Engineer: The target is a secreted protein from Stenotrophomonas, possibly just one domain of it.

Target sequence: MTGRRLLVLLMLLWPGVLLAEQTAQMSAAYQPDTGRKDIDAGLVDINYYVERHPDAFVDALHHQSGVARPQLQQWLQQPGRQAADLYLACQLAVIVEQPCQQLLQARDAAGDEGWQAALQAQQIRLDNRQWRALRQAIVRSYQVWARPLPQRLRGG

Starting minibinder: VEEYIRRIRELKRGIREILRRSPELRRFWKKSYDWMLENLRELVEAYRGGADPAEVRAQAEALYNYAALLYADVVEDYKEELEKAAA

A model of the two together, with the target as the first chain:
């Protein structure tokens, strides 16, 4: 009886412990559902990268997408924001020539239905060339970050 | 590092040959190809300039992975272009 109440009180009294547990659980359950397993694997790994290197993430995304650093920071800090969703919204925005805010809002509106539903709601269908361009944009990000490329994103 | 640079140059030649044959792919992949060229130049300069060997090797491996993926993507895109033309 005391251990159960003590555990709850410790979690409530230590916001960092509760936040870290929720963040880890959300990261473990994160399913971007782009319809491309290689892209999804990259996005899962990007969440881990941003947890450790948020400033480098924002810097790189600013340069690659043209979105202002303060705007990226504001979106990144929103409760419930998956860093990989922000990343993908702004990279897709470049490829399909739409505002990153529009794609991010569409992703938020799709909720648990994921990126395929978000893109369908915007009447966006990427062709094979555009999917390859997105993969290349992701690979360029890993180069900028000096981070090993996940196996599913490697050729051969 | 020299082996990576040699392999990257081989990939560059293969990509360039495809882009020479397809103006559409040249336009589409121009930024990716130019990015590879710029990074190859920087890698060679760092290597010849005596930068930290561990950092130069990591840079070389990363650029090789990028170039290999770009080559694979350009090849597949070209095959699809040829298939559409044959249909």
């Amino acid at each position: 009886m005391t251990g159960r109440r003590l555990l709850v009180l410790l979690m409530l009294l230590w916001p960092g412990v509760l936040l870290a547990e929720q963040t880890a659980q959300m990261s473990a359950a994160y399913q971007p559902d782009t319809g491309r397993k290689d892209i999804d694997a990259g996005l899962v790994d990007i969440n881990y990268y941003v947890e450790r290197h948020p400033d480098a993430f924002v810097d790189a995304l600013h340069h690659q997408s043209g979105v202002a650093r303060p705007q990226l920071q504001q979106w990144l800090q929103q409760p419930g924001r998956q860093a990989a969703d922000l990343y993908l919204a702004c990279q897709l925005a470049v490829i399909v020539e739409q505002p990153c805010q529009q794609l991010l809002q569409a992703r938020d509106a799709a909720g648990d239905e994921g990126w395929q539903a978000a893109l369908q709601a915007q009447q966006i269908r990427l062709d094979n060339r555009q999917w390859r361009a997105l993969r290349q944009a992701i690979v360029r990000s890993y180069q900028v970050w000096a981070r090993p490329l996940p196996q599913r994103l490697r050729g051969g | 590092v020299e082996e990576y640079i040699r392999r990257i140059r081989e990939l560059k030649r293969g990509i360039r040959e495809i882009l020479r044959r397809s103006p559409e792919l040249r336009r589409f992949w121009k930024k990716s190809y130019d990015w590879m060229l710029e990074n190859l130049r920087e890698l060679v300069e760092a290597y010849r300039g005596g930068a930290d060997p561990a950092e130069v090797r990591a840079q070389a491996e990363a650029l090789y992975n990028y170039a290999a993926l770009l080559y694979a993507d350009v090849v597949e895109d070209y095959k699809e272009e040829l298939e559409k033309a044959a249909a």

Analyst: Every structure and binding outcome here is predicted from a modelled interface, not measured.

Engineer: What is the predicted binding consequence of L25Q/A62G/E80L?

Analyst: Reduced binding, with no reliable pose. Binder L25 and A62 only graze the target, but E80, on helix 3, hydrogen-bonds to target N128 and forms a salt bridge with R132. Leucine can do neither, though this mutant cannot single out a cause.

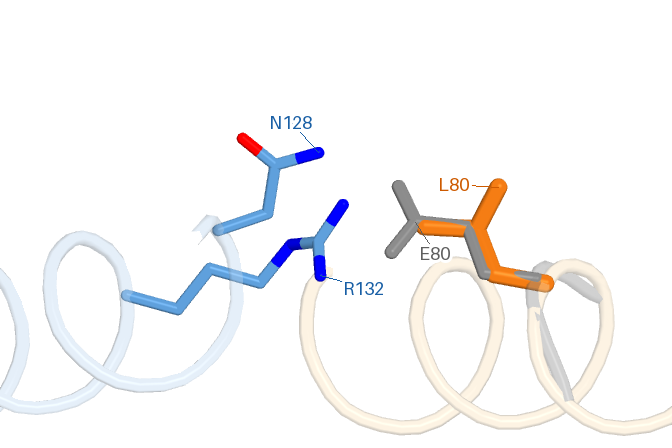
E80L overlaid on the earlier pose near target N128 and R132, with the old side chain gray, the new orange and target residues blue. Only one of the repeated predictions is pictured each time, with dashes for its possible hydrogen bonds; some don't hold up in repeat predictions, and the text doesn't count them.

Engineer: Is Y66F/E76K/D77G a worse binder than the running best?

Analyst: Yes, it is predicted to bind worse, without a dependable pose. Binder Y66, against target V139 and R140, loses its hydroxyl. Perhaps more importantly, lysine puts positive charge beside target R132, and glycine removes D77's salt bridges to target R129 and R132.

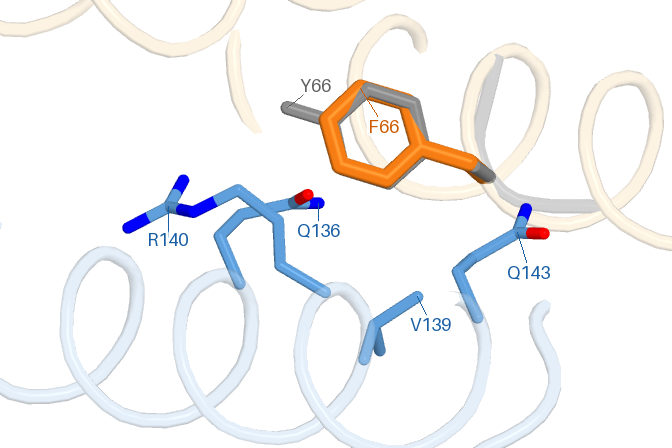
Y66F overlaid on the earlier pose near target V139 and R140.

Engineer: Is the binder improved by A62N/L63Q/Y66A?

Analyst: It appears so, by a large predicted margin, and this becomes the running best. Binder N62 hydrogen-bonds to the backbone of target loop residue R147, while Q63 remains peripheral and A66 gives up tyrosine's packing. Binder W35 gains a hydrogen bond to target Q143 and contact with V144, although D77 loses its bridge to target R132. Removing the ring may let the helices settle differently, but no substitution is isolated.

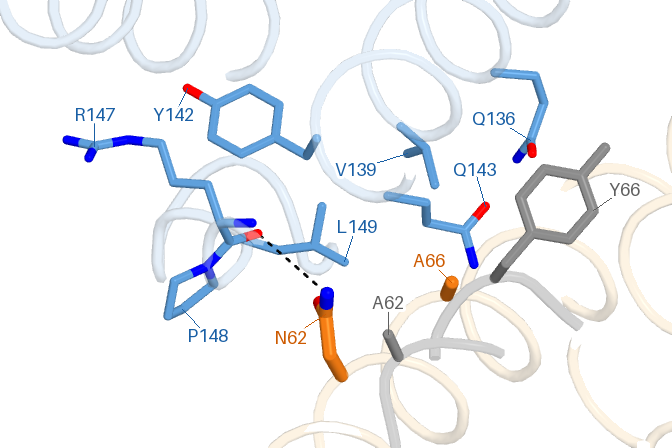
Y66A and A62N near target V139, Q143 and R147.

Engineer: What does E61R/A66G/E80W do to binding?

Analyst: Predicted binding falls sharply, and no pose is convincing. Binder E61 has no stable contact to lose, but arginine adds positive charge near an arginine-rich surface. Glycine may loosen helix 3, and tryptophan cannot replace E80's salt bridge to target R132.

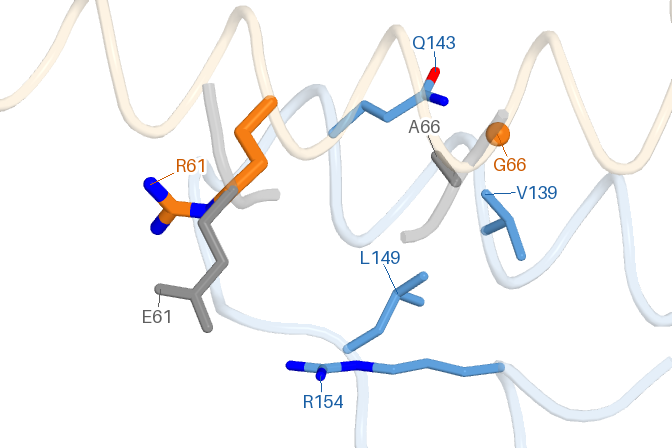
A66G and E61R with target V139, Q143 and R154.

Engineer: Does L69V bind worse than the running best?

Analyst: No, it is predicted to bind better and is carried forward. Leucine on helix 3 rests against target R154, whereas valine touches both R154 and R135. The shorter, branched side chain seems to fit better along their aliphatic stems, even though binder S32 loses its hydrogen bond to target R140.

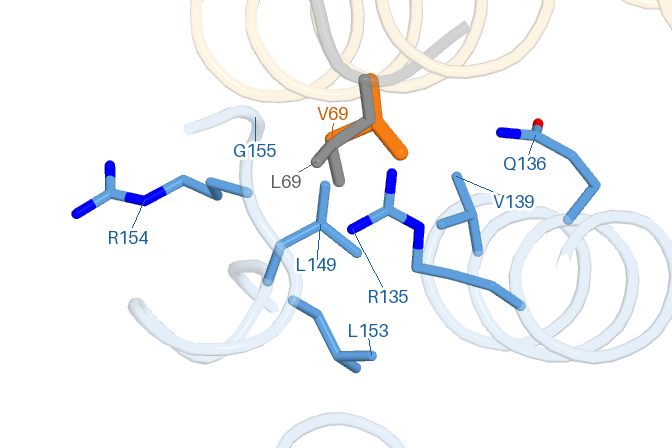
L69V with target R135 and R154.

Engineer: Is D73N an improvement?

Analyst: It appears not; predicted binding worsens. Asparagine keeps the contact with target R132 and the hydrogen bond to Q136, and adds a bond to R132's backbone. However, it loses the salt bridge to target R135. Since the shapes are so similar, the missing charge probably explains the decline.

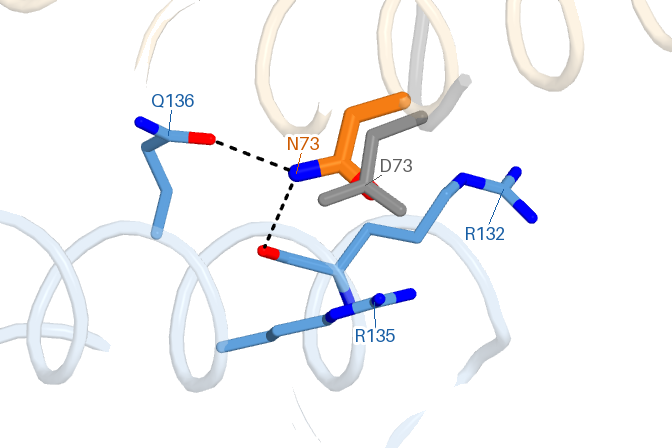
D73N with target R132, R135 and Q136.

Engineer: How does A66Y affect binding?

Analyst: Predicted binding is greatly reduced. Alanine touches target Q143, while tyrosine also reaches V139 and R140. Binder V69 gains a backbone hydrogen bond to target Q136, but N65 loses contact with target R154. The ring may seat awkwardly here, though the contacts do not explain so large a drop.

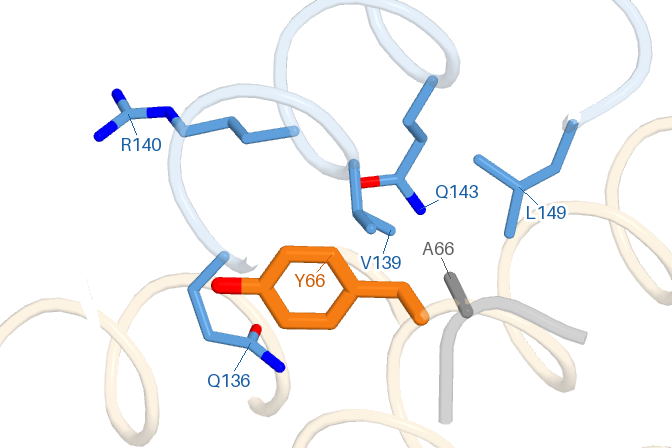
A66Y with target V139, R140 and Q143.

Engineer: Is W35H/A66Y/A72E worse than the running best?

Analyst: Yes, far worse in the prediction. Tyrosine sits as before, and on helix 2 the smaller histidine keeps target R140 but loses tryptophan's contacts with Q143 and V144. Binder E72 gains a salt bridge to target R135 and a hydrogen bond to G156's backbone, without rescuing the mutant.

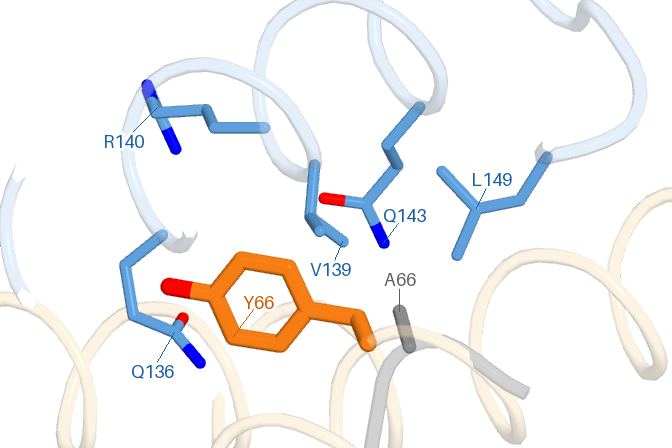
A66Y with target Q136, V139, R140 and Q143.

Engineer: Does N65D/V69E/E76Y improve the binder?

Analyst: It appears not; predicted binding worsens greatly, leaving no trustworthy pose. Binder N65 and V69 lie against target R154, while E76 only brushes target R132. Acids might seem suited to arginines, but burying charge at a close packing site could be costly.

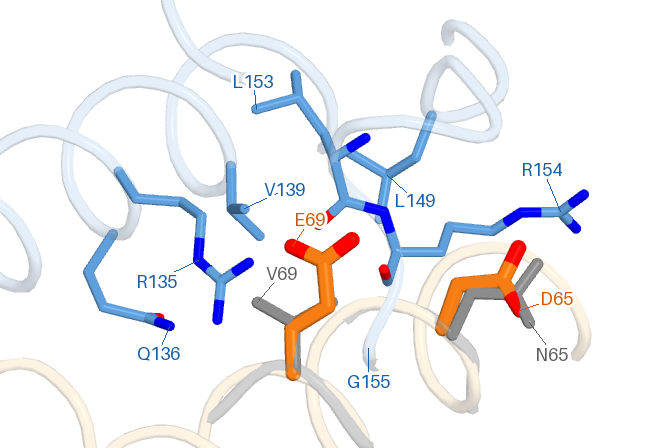
V69E and N65D overlaid on the earlier pose near target R135 and R154.

Engineer: What is the consequence of E24M/D77Q/E80D?

Analyst: Much weaker predicted binding, in a different pose. Binder E24 and D77 lose the charges that pair with target R129, and aspartate may be too short to reach target N128 and R132 as E80 does. None of the replacements holds a lasting contact, suggesting that these acids help position the binder.

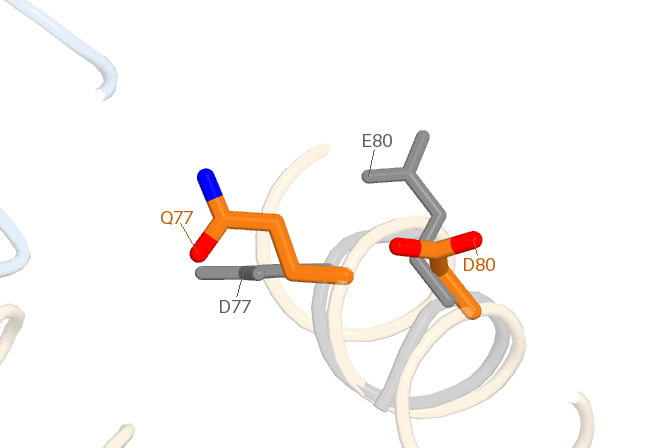
E80D and D77Q, with the old binder overlaid on the new pose and no target residue near enough to draw.

Engineer: Does N65E/D73E/E76W bind worse?

Analyst: Yes, it is expected to bind far worse, and its placement is uncertain. Binder D73 keeps its charge as glutamate, but extra length may spoil its fit to target R135 and Q136. The larger residues beside target R154 and R132 could also contribute.

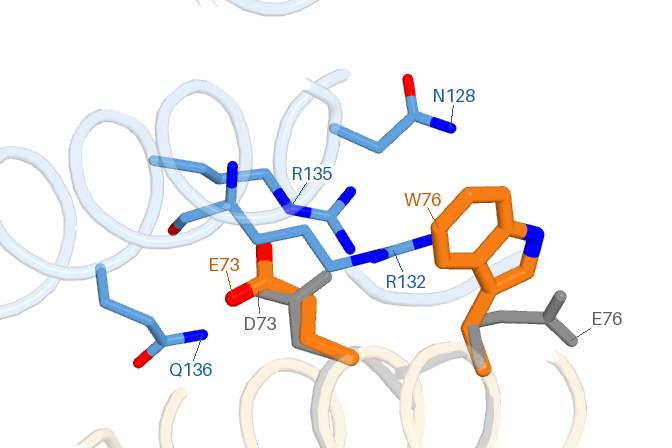
D73E and E76W overlaid on the earlier pose near target R132, R135 and Q136.

Engineer: Is the binder improved by F28Y/L70I/E76H?

Analyst: It appears not; predicted binding drops steeply and the pose changes. Binder residue 28 moves from target R129 and A133 to P148, residue 70 moves from target Q136 to A146, and H76 finds no stable partner. The original packing may be sensitive to an added hydroxyl or altered branching.

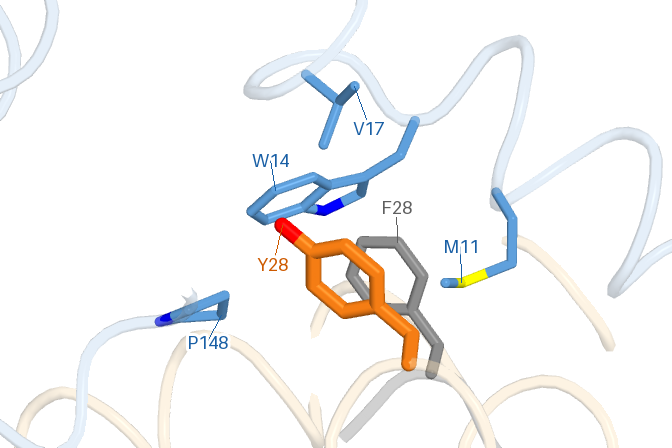
F28Y near target W14 and P148, with the old binder overlaid on the new pose.

Engineer: What happens to binding with F28W/D73E/E80R?

Analyst: A large predicted loss, with no credible pose. Tryptophan may crowd binder F28's site against target R129 and A133, and glutamate again lengthens D73. Replacing E80 with arginine turns attraction to target R132 into likely repulsion.

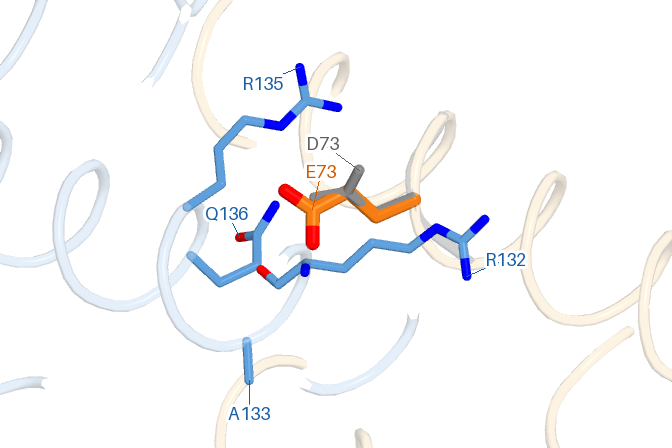
D73E overlaid on the earlier pose near target R132, R135 and Q136.

Engineer: Is S32W/L70S/D77Y worse than the running best?

Analyst: Yes, predicted binding is far worse and the pose is unresolved. Tryptophan adds bulk where binder S32 skims target Q136 and R140. Serine removes L70's nonpolar surface against target Q136, and tyrosine removes D77's charge beside target R129. Any of these could matter.

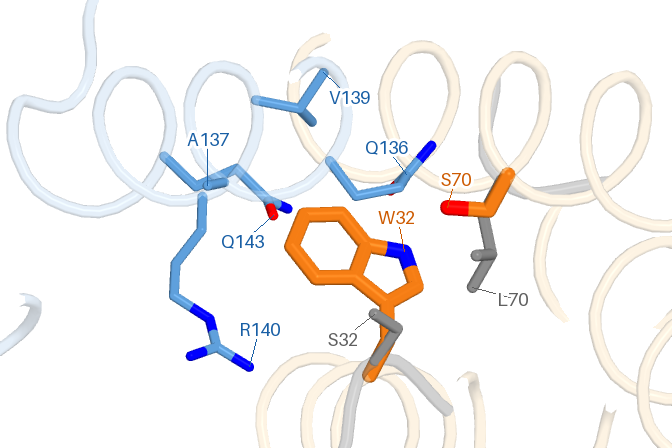
S32W and L70S overlaid on the earlier pose near target Q136 and R140.

Engineer: Does N62A/N65Y/V69S improve it?

Analyst: It appears not; predicted binding is about the same, so the running best stands. Binder A62 loses asparagine's light contact with the target loop, and Y65 still rests on target R154. Binder S69 trades valine's packing for hydrogen bonds to target Q136, so gains and losses may cancel.

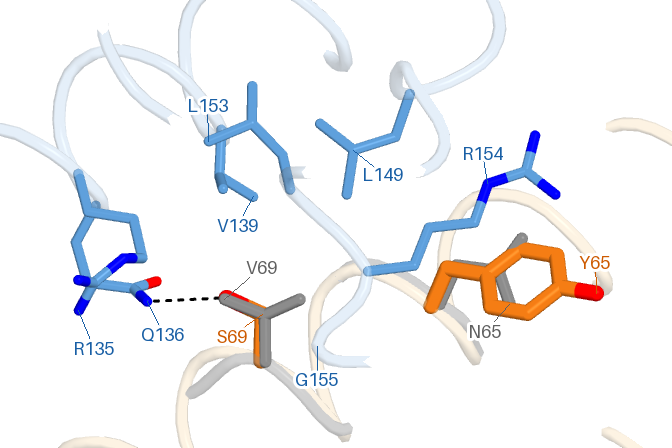
V69S and N65Y with target R135, Q136 and R154.

Engineer: What is the effect of N62D/A66G/D77P?

Analyst: Greatly reduced predicted binding, in another pose. Binder D62 leaves the target loop for target A60, H63 and V144, G66 loses target Q143, and P77 loses target R129. Glycine and proline both tend to destabilize helices, so helix 3 itself may suffer.

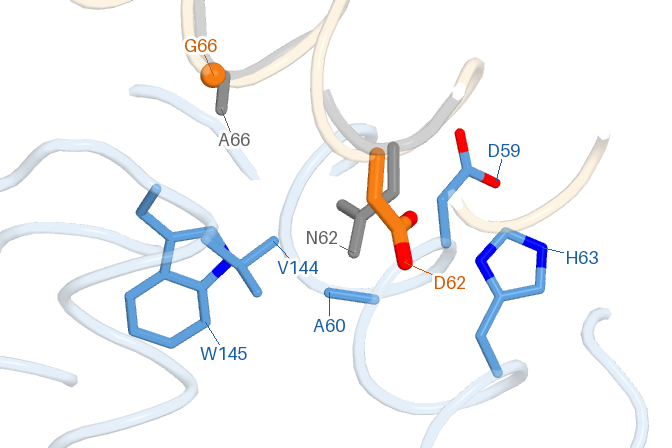
N62D and A66G near target H63 and V144, with the old binder overlaid on the new pose.

Engineer: Does S32D/N39Q/A66Y bind worse than the running best?

Analyst: No, it is predicted to bind better and takes over as the running best. Binder Y66 now lies against target V139, Y142, Q143 and L149, hydrogen-bonding to the backbones of Y142 and R147. Binder N62 also packs against target P148. A66Y alone fares badly, so the helix 2 substitutions apparently enable this seating, with the ring toward the loop instead of target R140. How is unclear, since binder D32 and Q39 make only glancing contacts, like their predecessors.

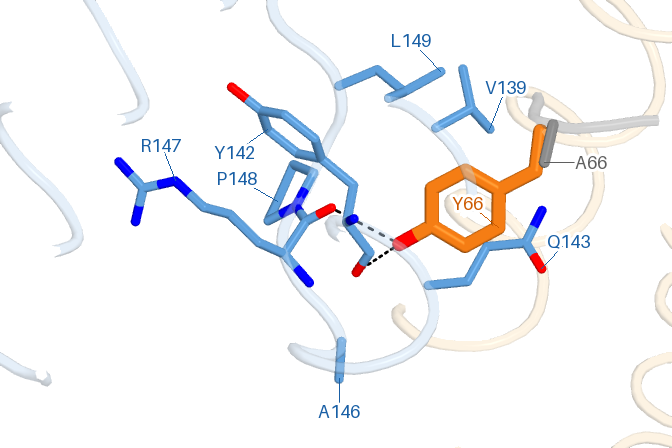
A66Y with target V139, Y142, Q143, R147 and L149.

Engineer: Is the binder improved by A72P?

Analyst: It appears not; predicted binding is far worse. Alanine only grazes target R135, but proline lacks the backbone amide hydrogen a helix needs and probably distorts helix 3. The pose shifts, and despite new packing on target V139 and Q143, binder E24 and F28 lose their hold around target R129.

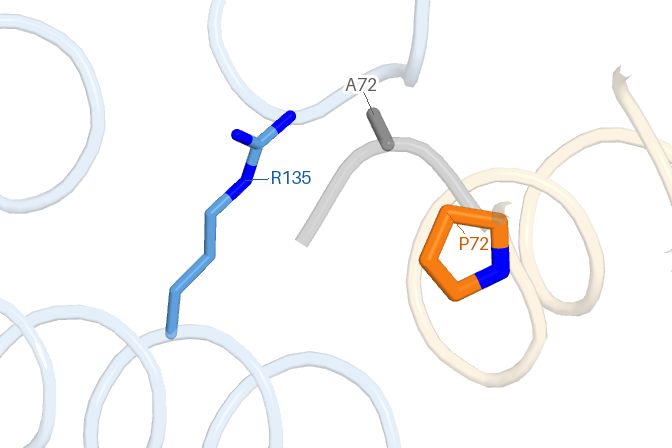
A72P beside target R135.

Engineer: Which design is best overall?

Analyst: The one carrying S32D/N39Q/A62N/L63Q/L69V, with tyrosine restored at 66. It is predicted to bind far better than the start, with a confidently modelled interface.

Final sequence: VEEYIRRIRELKRGIREILRRSPELRRFWKKDYDWMLEQLRELVEAYRGGADPAEVRAQAENQYNYAAVLYADVVEDYKEELEKAAA

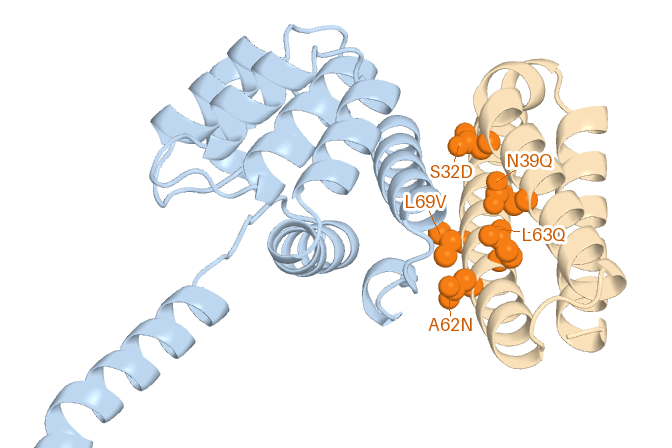
The final complex, with the target pale blue, the binder pale orange and side chains that differ from the start as orange spheres.

Engineer: What does this target want from a binder?

Analyst: The predictions favor acids matched to its arginine-rich helix: binder E24 and D77 for target R129, E80 for R132, and D73 for R135. Only D73's charge is tested alone.

They also favor retaining the binder's hydrophobic contacts: F28 on target R129 and A133, W29 and L70 on target Q136, and W35 on target R140, Q143 and V144. Binder position 69 prefers valine to leucine, and tolerates serine in one combination. Near the target loop, the best design has binder N62 on target P148 and N65 bonded to target R154. Tyrosine at binder position 66 is favored when its surroundings let it bond to the target backbone, as with D32 and Q39.

The predictions argue against removing or reversing those acidic charges, putting proline or glycine into helix 3, and adding bulk merely to gain contacts.